Design review: a minibinder for bacterial NADH-ubiquinone oxidoreductase chain E

The starting design is a helical minibinder of 63 residues, and the prediction finds no settled way for it to sit on its target, chain E of bacterial NADH-ubiquinone oxidoreductase. All structures and binding outcomes here are computed, not measured.

Target sequence: MIKEDILHKYPPEIENVLLILHEFQNSNPHHYLSENDLAMIAAYLNVPYSSIYGVVSYYSMFSLMPRGWHIIRVCNSPVCQMAESNAILSKLGCHLGIDPGATTADGAFTLETSECLGQCDSAPGMSIDEQYYGNLTAKKIETILQKYQDKIRGQGE

Starting design: SPRPFSLKEQEEAVELYRKLKKEYSREEVLEILIEMLEEGYKPAFVRYLFVMFGMDEEFKKYH

In silico complex, binder last:
Amino acid sequence: MIKEDILHKYPPEIENVLLILHEFQNSNPHHYLSENDLAMIAAYLNVPYSSIYGVVSYYSMFSLMPRGWHIIRVCNSPVCQMAESNAILSKLGCHLGIDPGATTADGAFTLETSECLGQCDSAPGMSIDEQYYGNLTAKKIETILQKYQDKIRGQGE
Amino acid sequence: SPRPFSLKEQEEAVELYRKLKKEYSREEVLEILIEMLEEGYKPAFVRYLFVMFGMDEEFKKYH
């Protein structure tokens, strides 16, 4: 579906802004909102670009940066930090060759911190996309990441 | 940290926006939204109303 088709699903009214932003973000292969996307939406709704940028930057469900094919989130809540989530985050960064907030050079993974994932009694844990993995060790992390790497090399089906 | 804002909350905000837009002037709406912040409504919920009414600059004064 092209971006113009998404816009024309909705009346050009500000109350549709979050729905439009969601569909634009989900239509992009890296699940983010580009500057061109925001400009298109602002023009369609007849509002300043800065108003759209303010919405996207304020709400946690939107991203202004390209994200990897798979999004890894590590909980940084106090409970998870006591269960050494920072060590897990560090091991992921070393394995992937990136800092938190970055995307691997091949575009396979984005590494992020997140608020509580709802599984604190299984800490330390992470999510990849919508799948939660708890009670992590360095070996489990390697096995899980290899599984995703194999899927990508296996033609991404 | 990021500010979560559920789909249900988004729908409630849009419904309230439509009611306020129909019933009140811009100045009356501004007063209502400021009162909602003072009464302890979730800032993410109220900010979306400020955005929809074109009043996001006024929201920033309470940030």

Each candidate carries one mutation and is compared with the template, meaning the best design up to that point.

1. R47F is predicted to bind more tightly than the starting design and becomes the template. The binder now has a defined pose, in which Phe47, on its third helix, lies against Val55, Tyr58 and Tyr59 of the target, where a helix runs into a loop. This largely nonpolar, aromatic patch probably suits a phenyl ring better than a charged arginine.

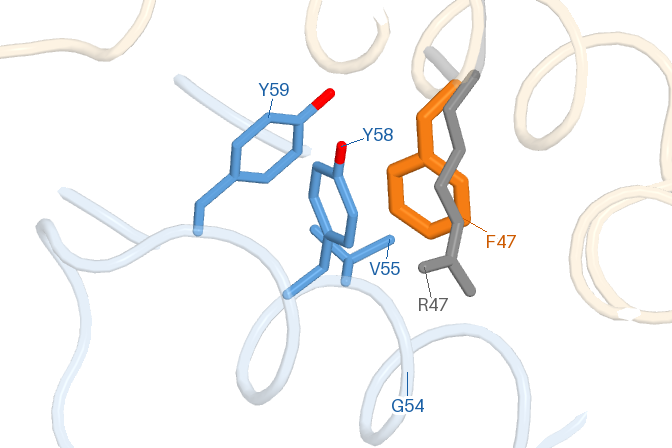
R47F, with the old side chain in gray, the new one in orange, and target Gly54, Val55, Tyr58 and Tyr59 in blue. Here and below, any dashes link polar atoms that lie close in one sampled model; the text follows the consensus of the predictions, so the two can differ.

2. V14N comes out behind in the prediction, so the template keeps valine. At this position in the binder's first helix, both side chains rest against target Glu15, and the contacts do not explain the difference. Valine may be a better partner for the glutamate's nonpolar stem, and asparagine is generally a poor helix former.

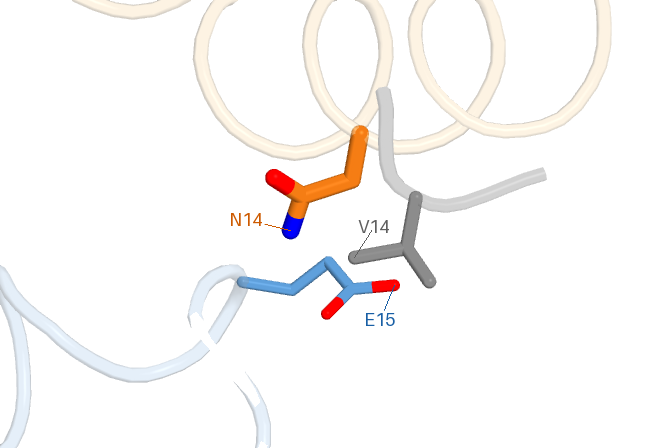
V14N beside target Glu15.

3. With F47M the modelled interface deteriorates, and Phe47 stays. Methionine still reaches target Tyr58 and Tyr59 but no longer meets Val55. Being hydrophobic appears insufficient here, and a thin, flexible chain may fit the patch less snugly than the ring.

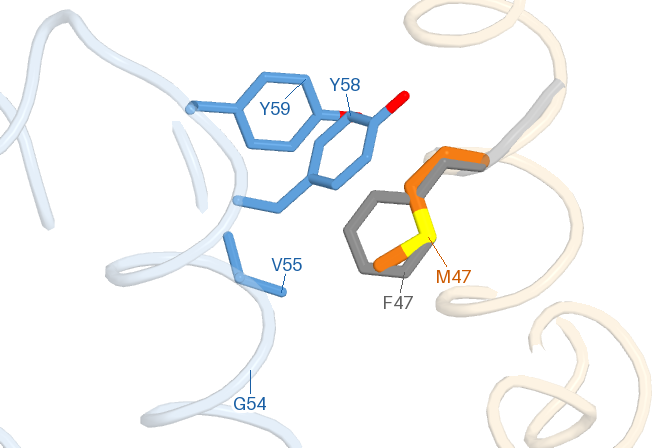
F47M with target Val55, Tyr58 and Tyr59.

4. Y48R is predicted to bind far more weakly and is dropped. In the template, Tyr48 on the third helix leans on target Leu18 and hydrogen bonds to the backbone of Glu15, while its own backbone bonds to target Tyr59. With arginine, the binder cannot be placed reliably. A likely cause is the cost of burying a charge beside Leu18, even with a glutamate nearby.

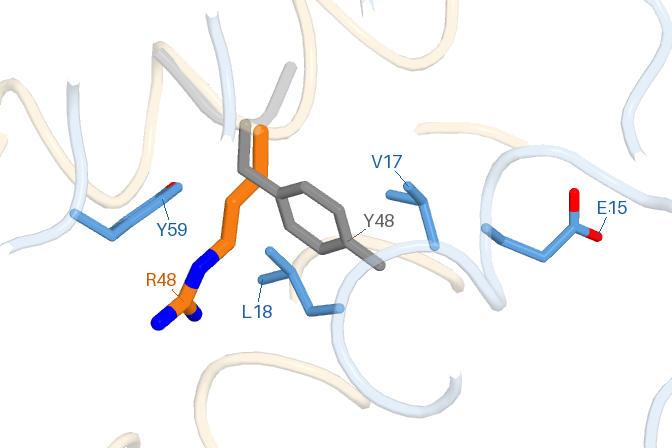
Y48R among target Glu15, Val17, Leu18 and Tyr59.

5. Y17R leaves predicted binding about the same and is not carried forward. Tyr17, on the binder's first helix, lies against target Glu15, whereas arginine only grazes Ile14 and Glu15. Binder Gln10 also loses touch with target Leu18. The new positive charge forms no salt bridge, and the lost packing seems to matter little.

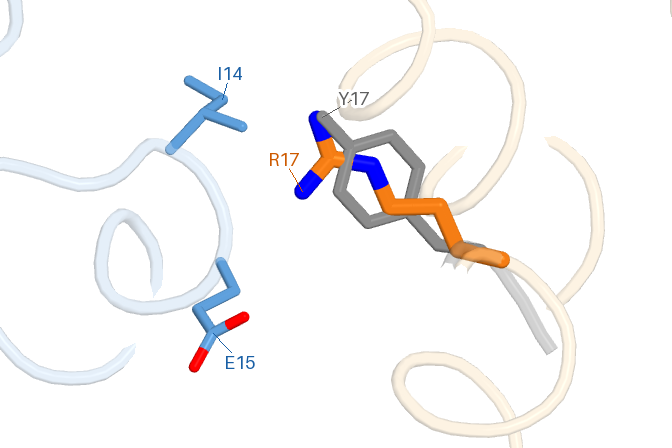
Y17R next to target Ile14 and Glu15.

6. The predicted effect of Y48S is roughly neutral, and the template retains Tyr48. Serine preserves the backbone hydrogen bond to target Tyr59 but gives up the contacts with Glu15 and Leu18. Elsewhere, binder Arg3 gains packing against target Tyr58 and a backbone bond with Ser60, and binder Leu7 meets target Leu19. These gains may offset the missing ring, so the tie does not show that the ring is idle.

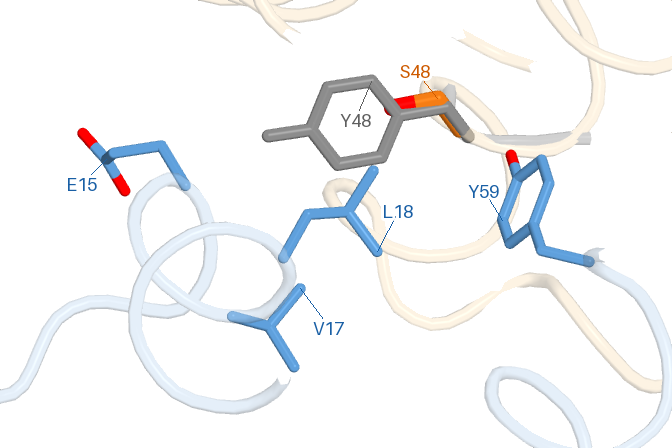
Y48S among target Glu15, Val17, Leu18 and Tyr59.

7. M52H falls far behind in the prediction and is set aside. Met52, on the binder's third helix, nestles against the helical target residues Ile14 and Glu15, and with histidine no dependable pose emerges. A pliable, nonpolar chain can presumably follow this surface in a way that a rigid, polar ring cannot.

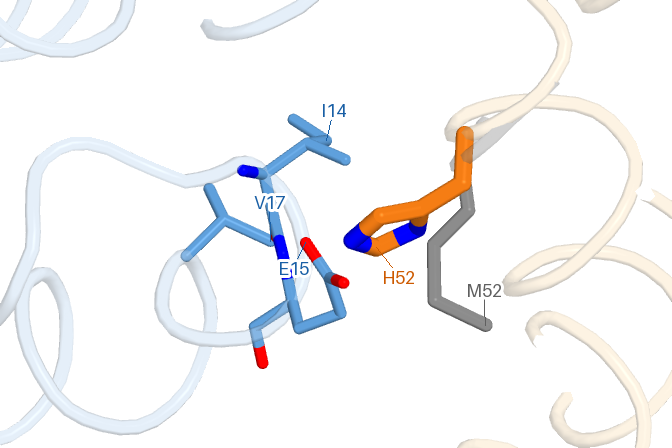
M52H, with the candidate laid onto the template's pose, near target Ile14, Glu15 and Val17.

8. F59P has a strongly negative predicted effect, and the template is unchanged. Binder Phe59, in the fourth helix, contacts target Tyr58, while the proline candidate has no settled placement. Proline both removes an aromatic partner for Tyr58 and tends to disrupt helices, and either could account for the result.

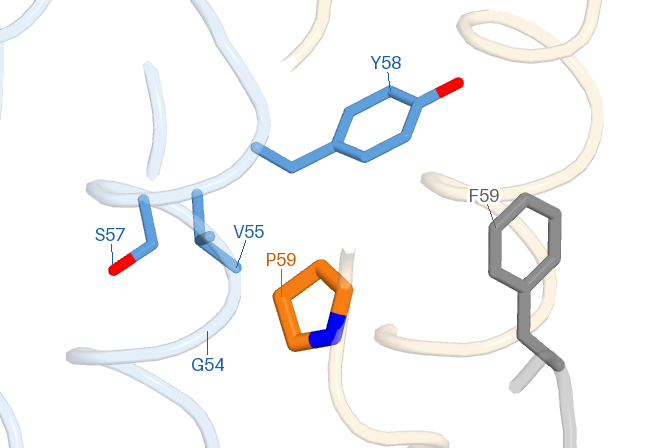
F59P, with the candidate laid onto the template's pose, near target Gly54, Val55, Ser57 and Tyr58.

9. The modelled interface improves with F5I, which enters the template. In the binder's N-terminal loop, Ile5 keeps the phenylalanine's contacts with target Leu18 and Tyr59 and adds Met61. Binder Arg3 now rests on target Tyr58 and hydrogen bonds through its backbone to Ser60. The smaller, branched side chain may let the binder's loop settle closer to the target's.

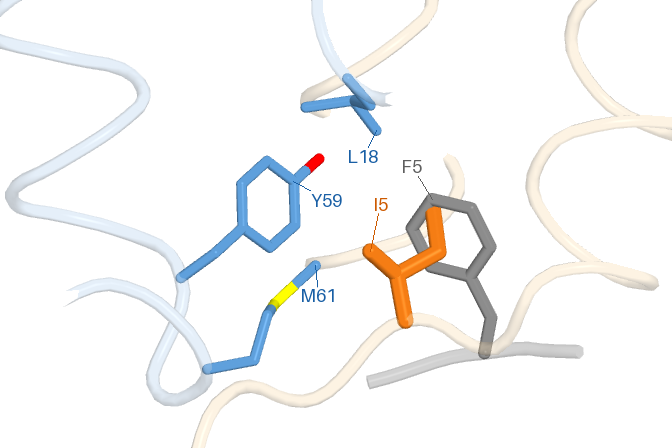
F5I with target Leu18, Tyr59 and Met61.

10. R3N comes out about level in the prediction, so Arg3 remains in the binder's loop. Asparagine retains the packing against target Tyr58 and the backbone-to-backbone bond with Ser60, and trades a further bond to Ser60 for one to the backbone of Tyr58. Main-chain pairing needs no particular side chain, which may explain the tolerance.

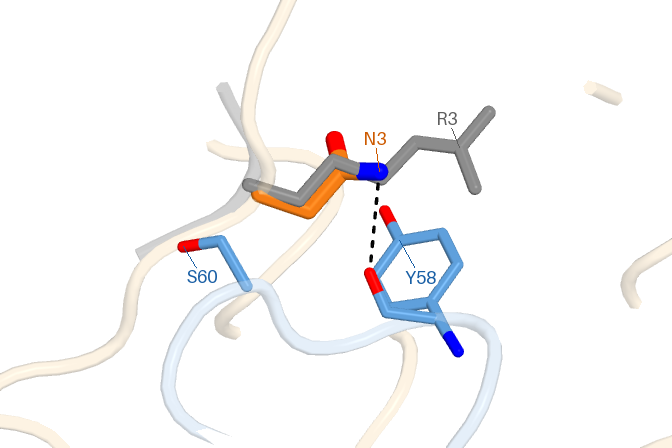
R3N, with the old binder laid onto the new pose, beside target Tyr58 and Ser60.

11. P4N is predicted to bind more tightly and becomes the template. Binder Pro4 only brushes target Ser60, and Asn4 is in similarly light contact with Tyr59, Ser60 and Met61. Packing is lost between binder Ile5 and target Met61, and between binder Tyr48 and target Val17. The contacts do not account for the gain, though removing proline may relax the loop's backbone.

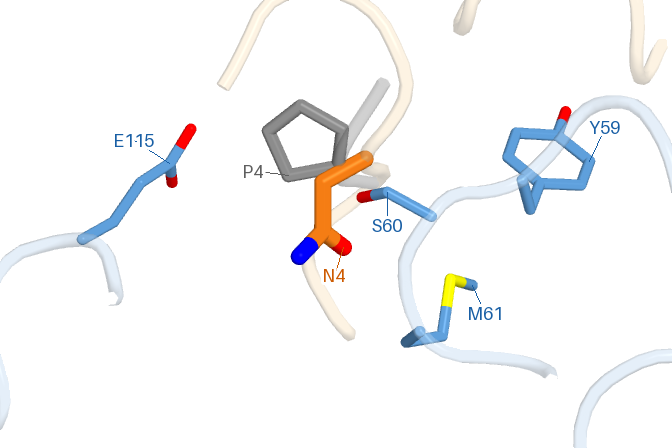
P4N, with the old binder laid onto the new pose, near target Tyr59, Ser60, Met61 and Glu115.

12. For F47H the predicted effect is negative, and the mutation is not kept. Histidine stays against target Tyr58 and Tyr59 and adds a hydrogen bond to Tyr59, but loses Val55. Binder Tyr48 regains target Val17. The new bond apparently does not repay placing a smaller, polar ring in a mostly nonpolar patch.

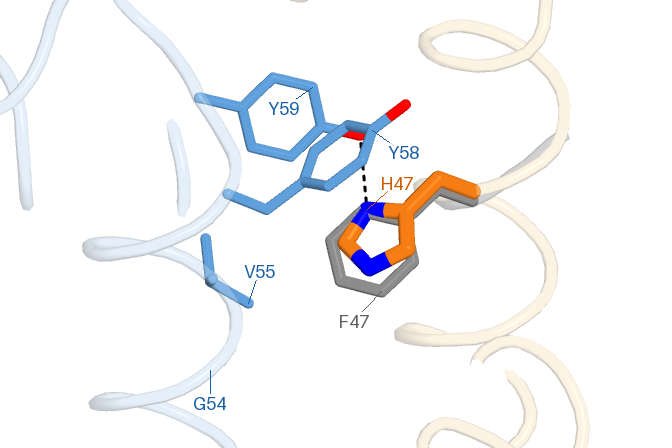
F47H facing target Val55, Tyr58 and Tyr59.

13. F47W makes the modelled interface deteriorate sharply, leaving the template as it is. Tryptophan also contacts target Tyr58 and Tyr59 without Val55, and binder Tyr48 again picks up target Val17. These changes alone do not explain so large a drop. The indole may be too bulky to seat where the phenyl ring does.

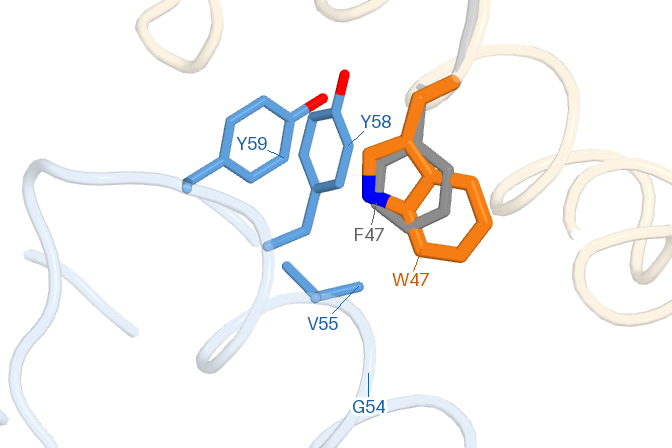
F47W facing target Val55, Tyr58 and Tyr59.

14. F47I is predicted to bind more weakly and is passed over. Isoleucine holds on to target Tyr58 but loses Val55 and Tyr59, and binder Phe59 comes away from Tyr58. A side chain that branches next to the backbone probably lacks the shape and reach to span this patch.

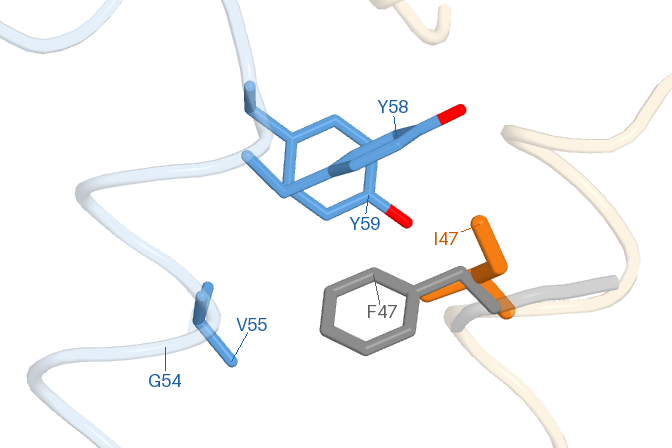
F47I with target Val55, Tyr58 and Tyr59.

15. Y48F comes out ahead in the prediction and joins the template. Removing the hydroxyl ends the hydrogen bond to the backbone of target Glu15, and the ring packs against that residue instead. The contact with target Leu18 and the backbone bond to Tyr59 persist. A partly buried hydroxyl can cost more in lost hydration than its bond returns, which may be the case here.

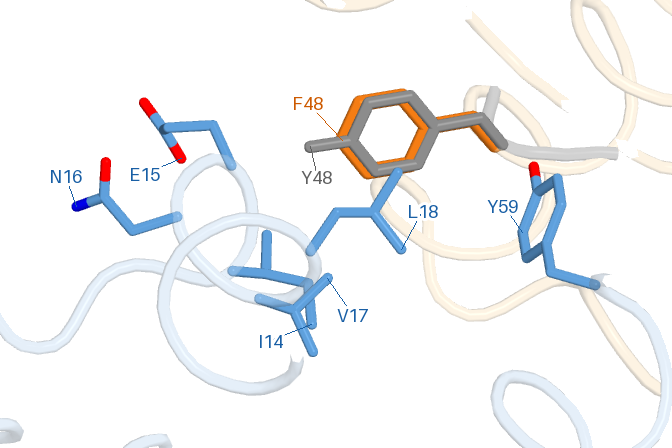
Y48F among target Ile14, Glu15, Val17, Leu18 and Tyr59.

16. With A44L, predicted binding is much weaker, and Ala44 stays. This alanine on the binder's third helix hydrogen bonds through its backbone to target Tyr58 and Tyr59. Leucine adds packing against both but loses the bond to Tyr58. Binder Arg3 gains contacts with target Tyr58 and Ser60, and binder Asn4 with Ser60, yet binder Phe47, Phe48 and Val51 part from target Val55, Glu15 and Ile14, respectively. The added bulk seems to lever the helix out of its seat.

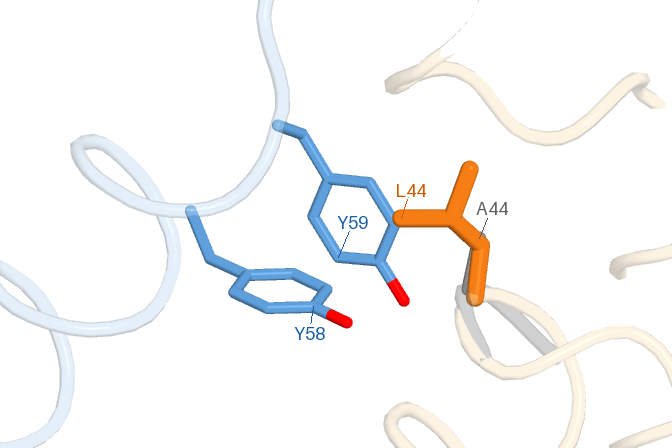
A44L beside target Tyr58 and Tyr59.

17. F47L makes little difference to predicted binding, and the template keeps Phe47. Leucine lies against target Tyr58 and Tyr59 and misses Val55, while binder Ala44 gains packing against Tyr59, perhaps in compensation. Losing Val55 is therefore not enough to explain the other replacements at this position, where overall shape and nonpolar character probably count for more.

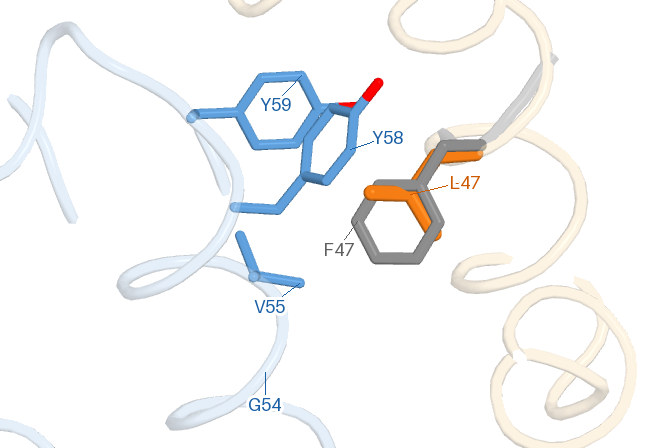
F47L with target Val55, Tyr58 and Tyr59.

18. M52W lands far behind in the prediction and is discarded. Where binder Met52 fits against target Ile14 and Glu15, tryptophan leaves the binder without a reliable pose. Together with the histidine result, this suggests that the site accommodates a slender chain much more readily than a rigid ring.

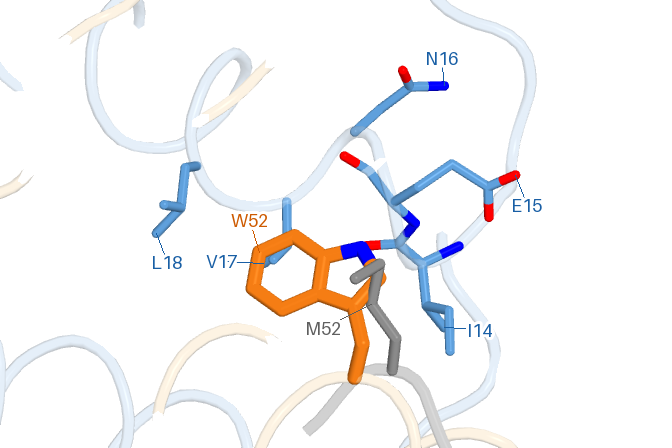
M52W near target Ile14, Glu15, Asn16, Val17 and Leu18.

The best design of the series is P4N+F5I+R47F+Y48F. It is predicted to bind far more tightly than the starting design, and its interface is modelled with confidence.

Final design: SPRNISLKEQEEAVELYRKLKKEYSREEVLEILIEMLEEGYKPAFVFFLFVMFGMDEEFKKYH

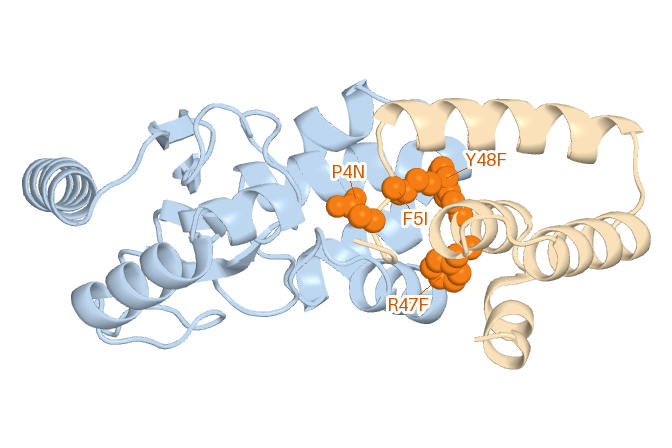
The whole final complex, with the target in pale blue, the binder in pale orange, and side chains that differ from the start as orange spheres.

The predictions favor a binder whose third helix bridges the target's Ile14, Glu15 and Leu18 on one side and Val55, Tyr58 and Tyr59 on the other. On that helix they favor phenylalanine or leucine at 47, phenylalanine at 48, flexible methionine at 52, and a small alanine at 44 that lets the backbone reach the target tyrosines. Binder Val51, which is not varied, touches both target Ile14 and Val55. In the binder's N-terminal loop, isoleucine is preferred to phenylalanine at 5 and asparagine to proline at 4, while either arginine or asparagine at 3 supports backbone pairing with target Ser60.

Around this core, the predictions favor keeping binder Val14 against target Glu15 and binder Phe59 against target Tyr58, whereas position 17 accepts tyrosine or arginine. The final model also shows a salt bridge from binder Arg18 to target Glu15, binder Gln10 against target Leu18, and hydrogen bonds from binder Ser1 and Asp56 to target Ser60 and Ser51, respectively, though no candidate mutates these positions.

The largest predicted penalties come from extra bulk at binder positions 44 and 47, arginine at 48, histidine or tryptophan at 52, and proline at 59. Arginine, methionine, histidine and isoleucine at 47, and asparagine at 14, are also disfavored. At the center of this interface, the predictions favor nonpolar side chains of fitting size and shape over added charges or side-chain hydrogen bonds.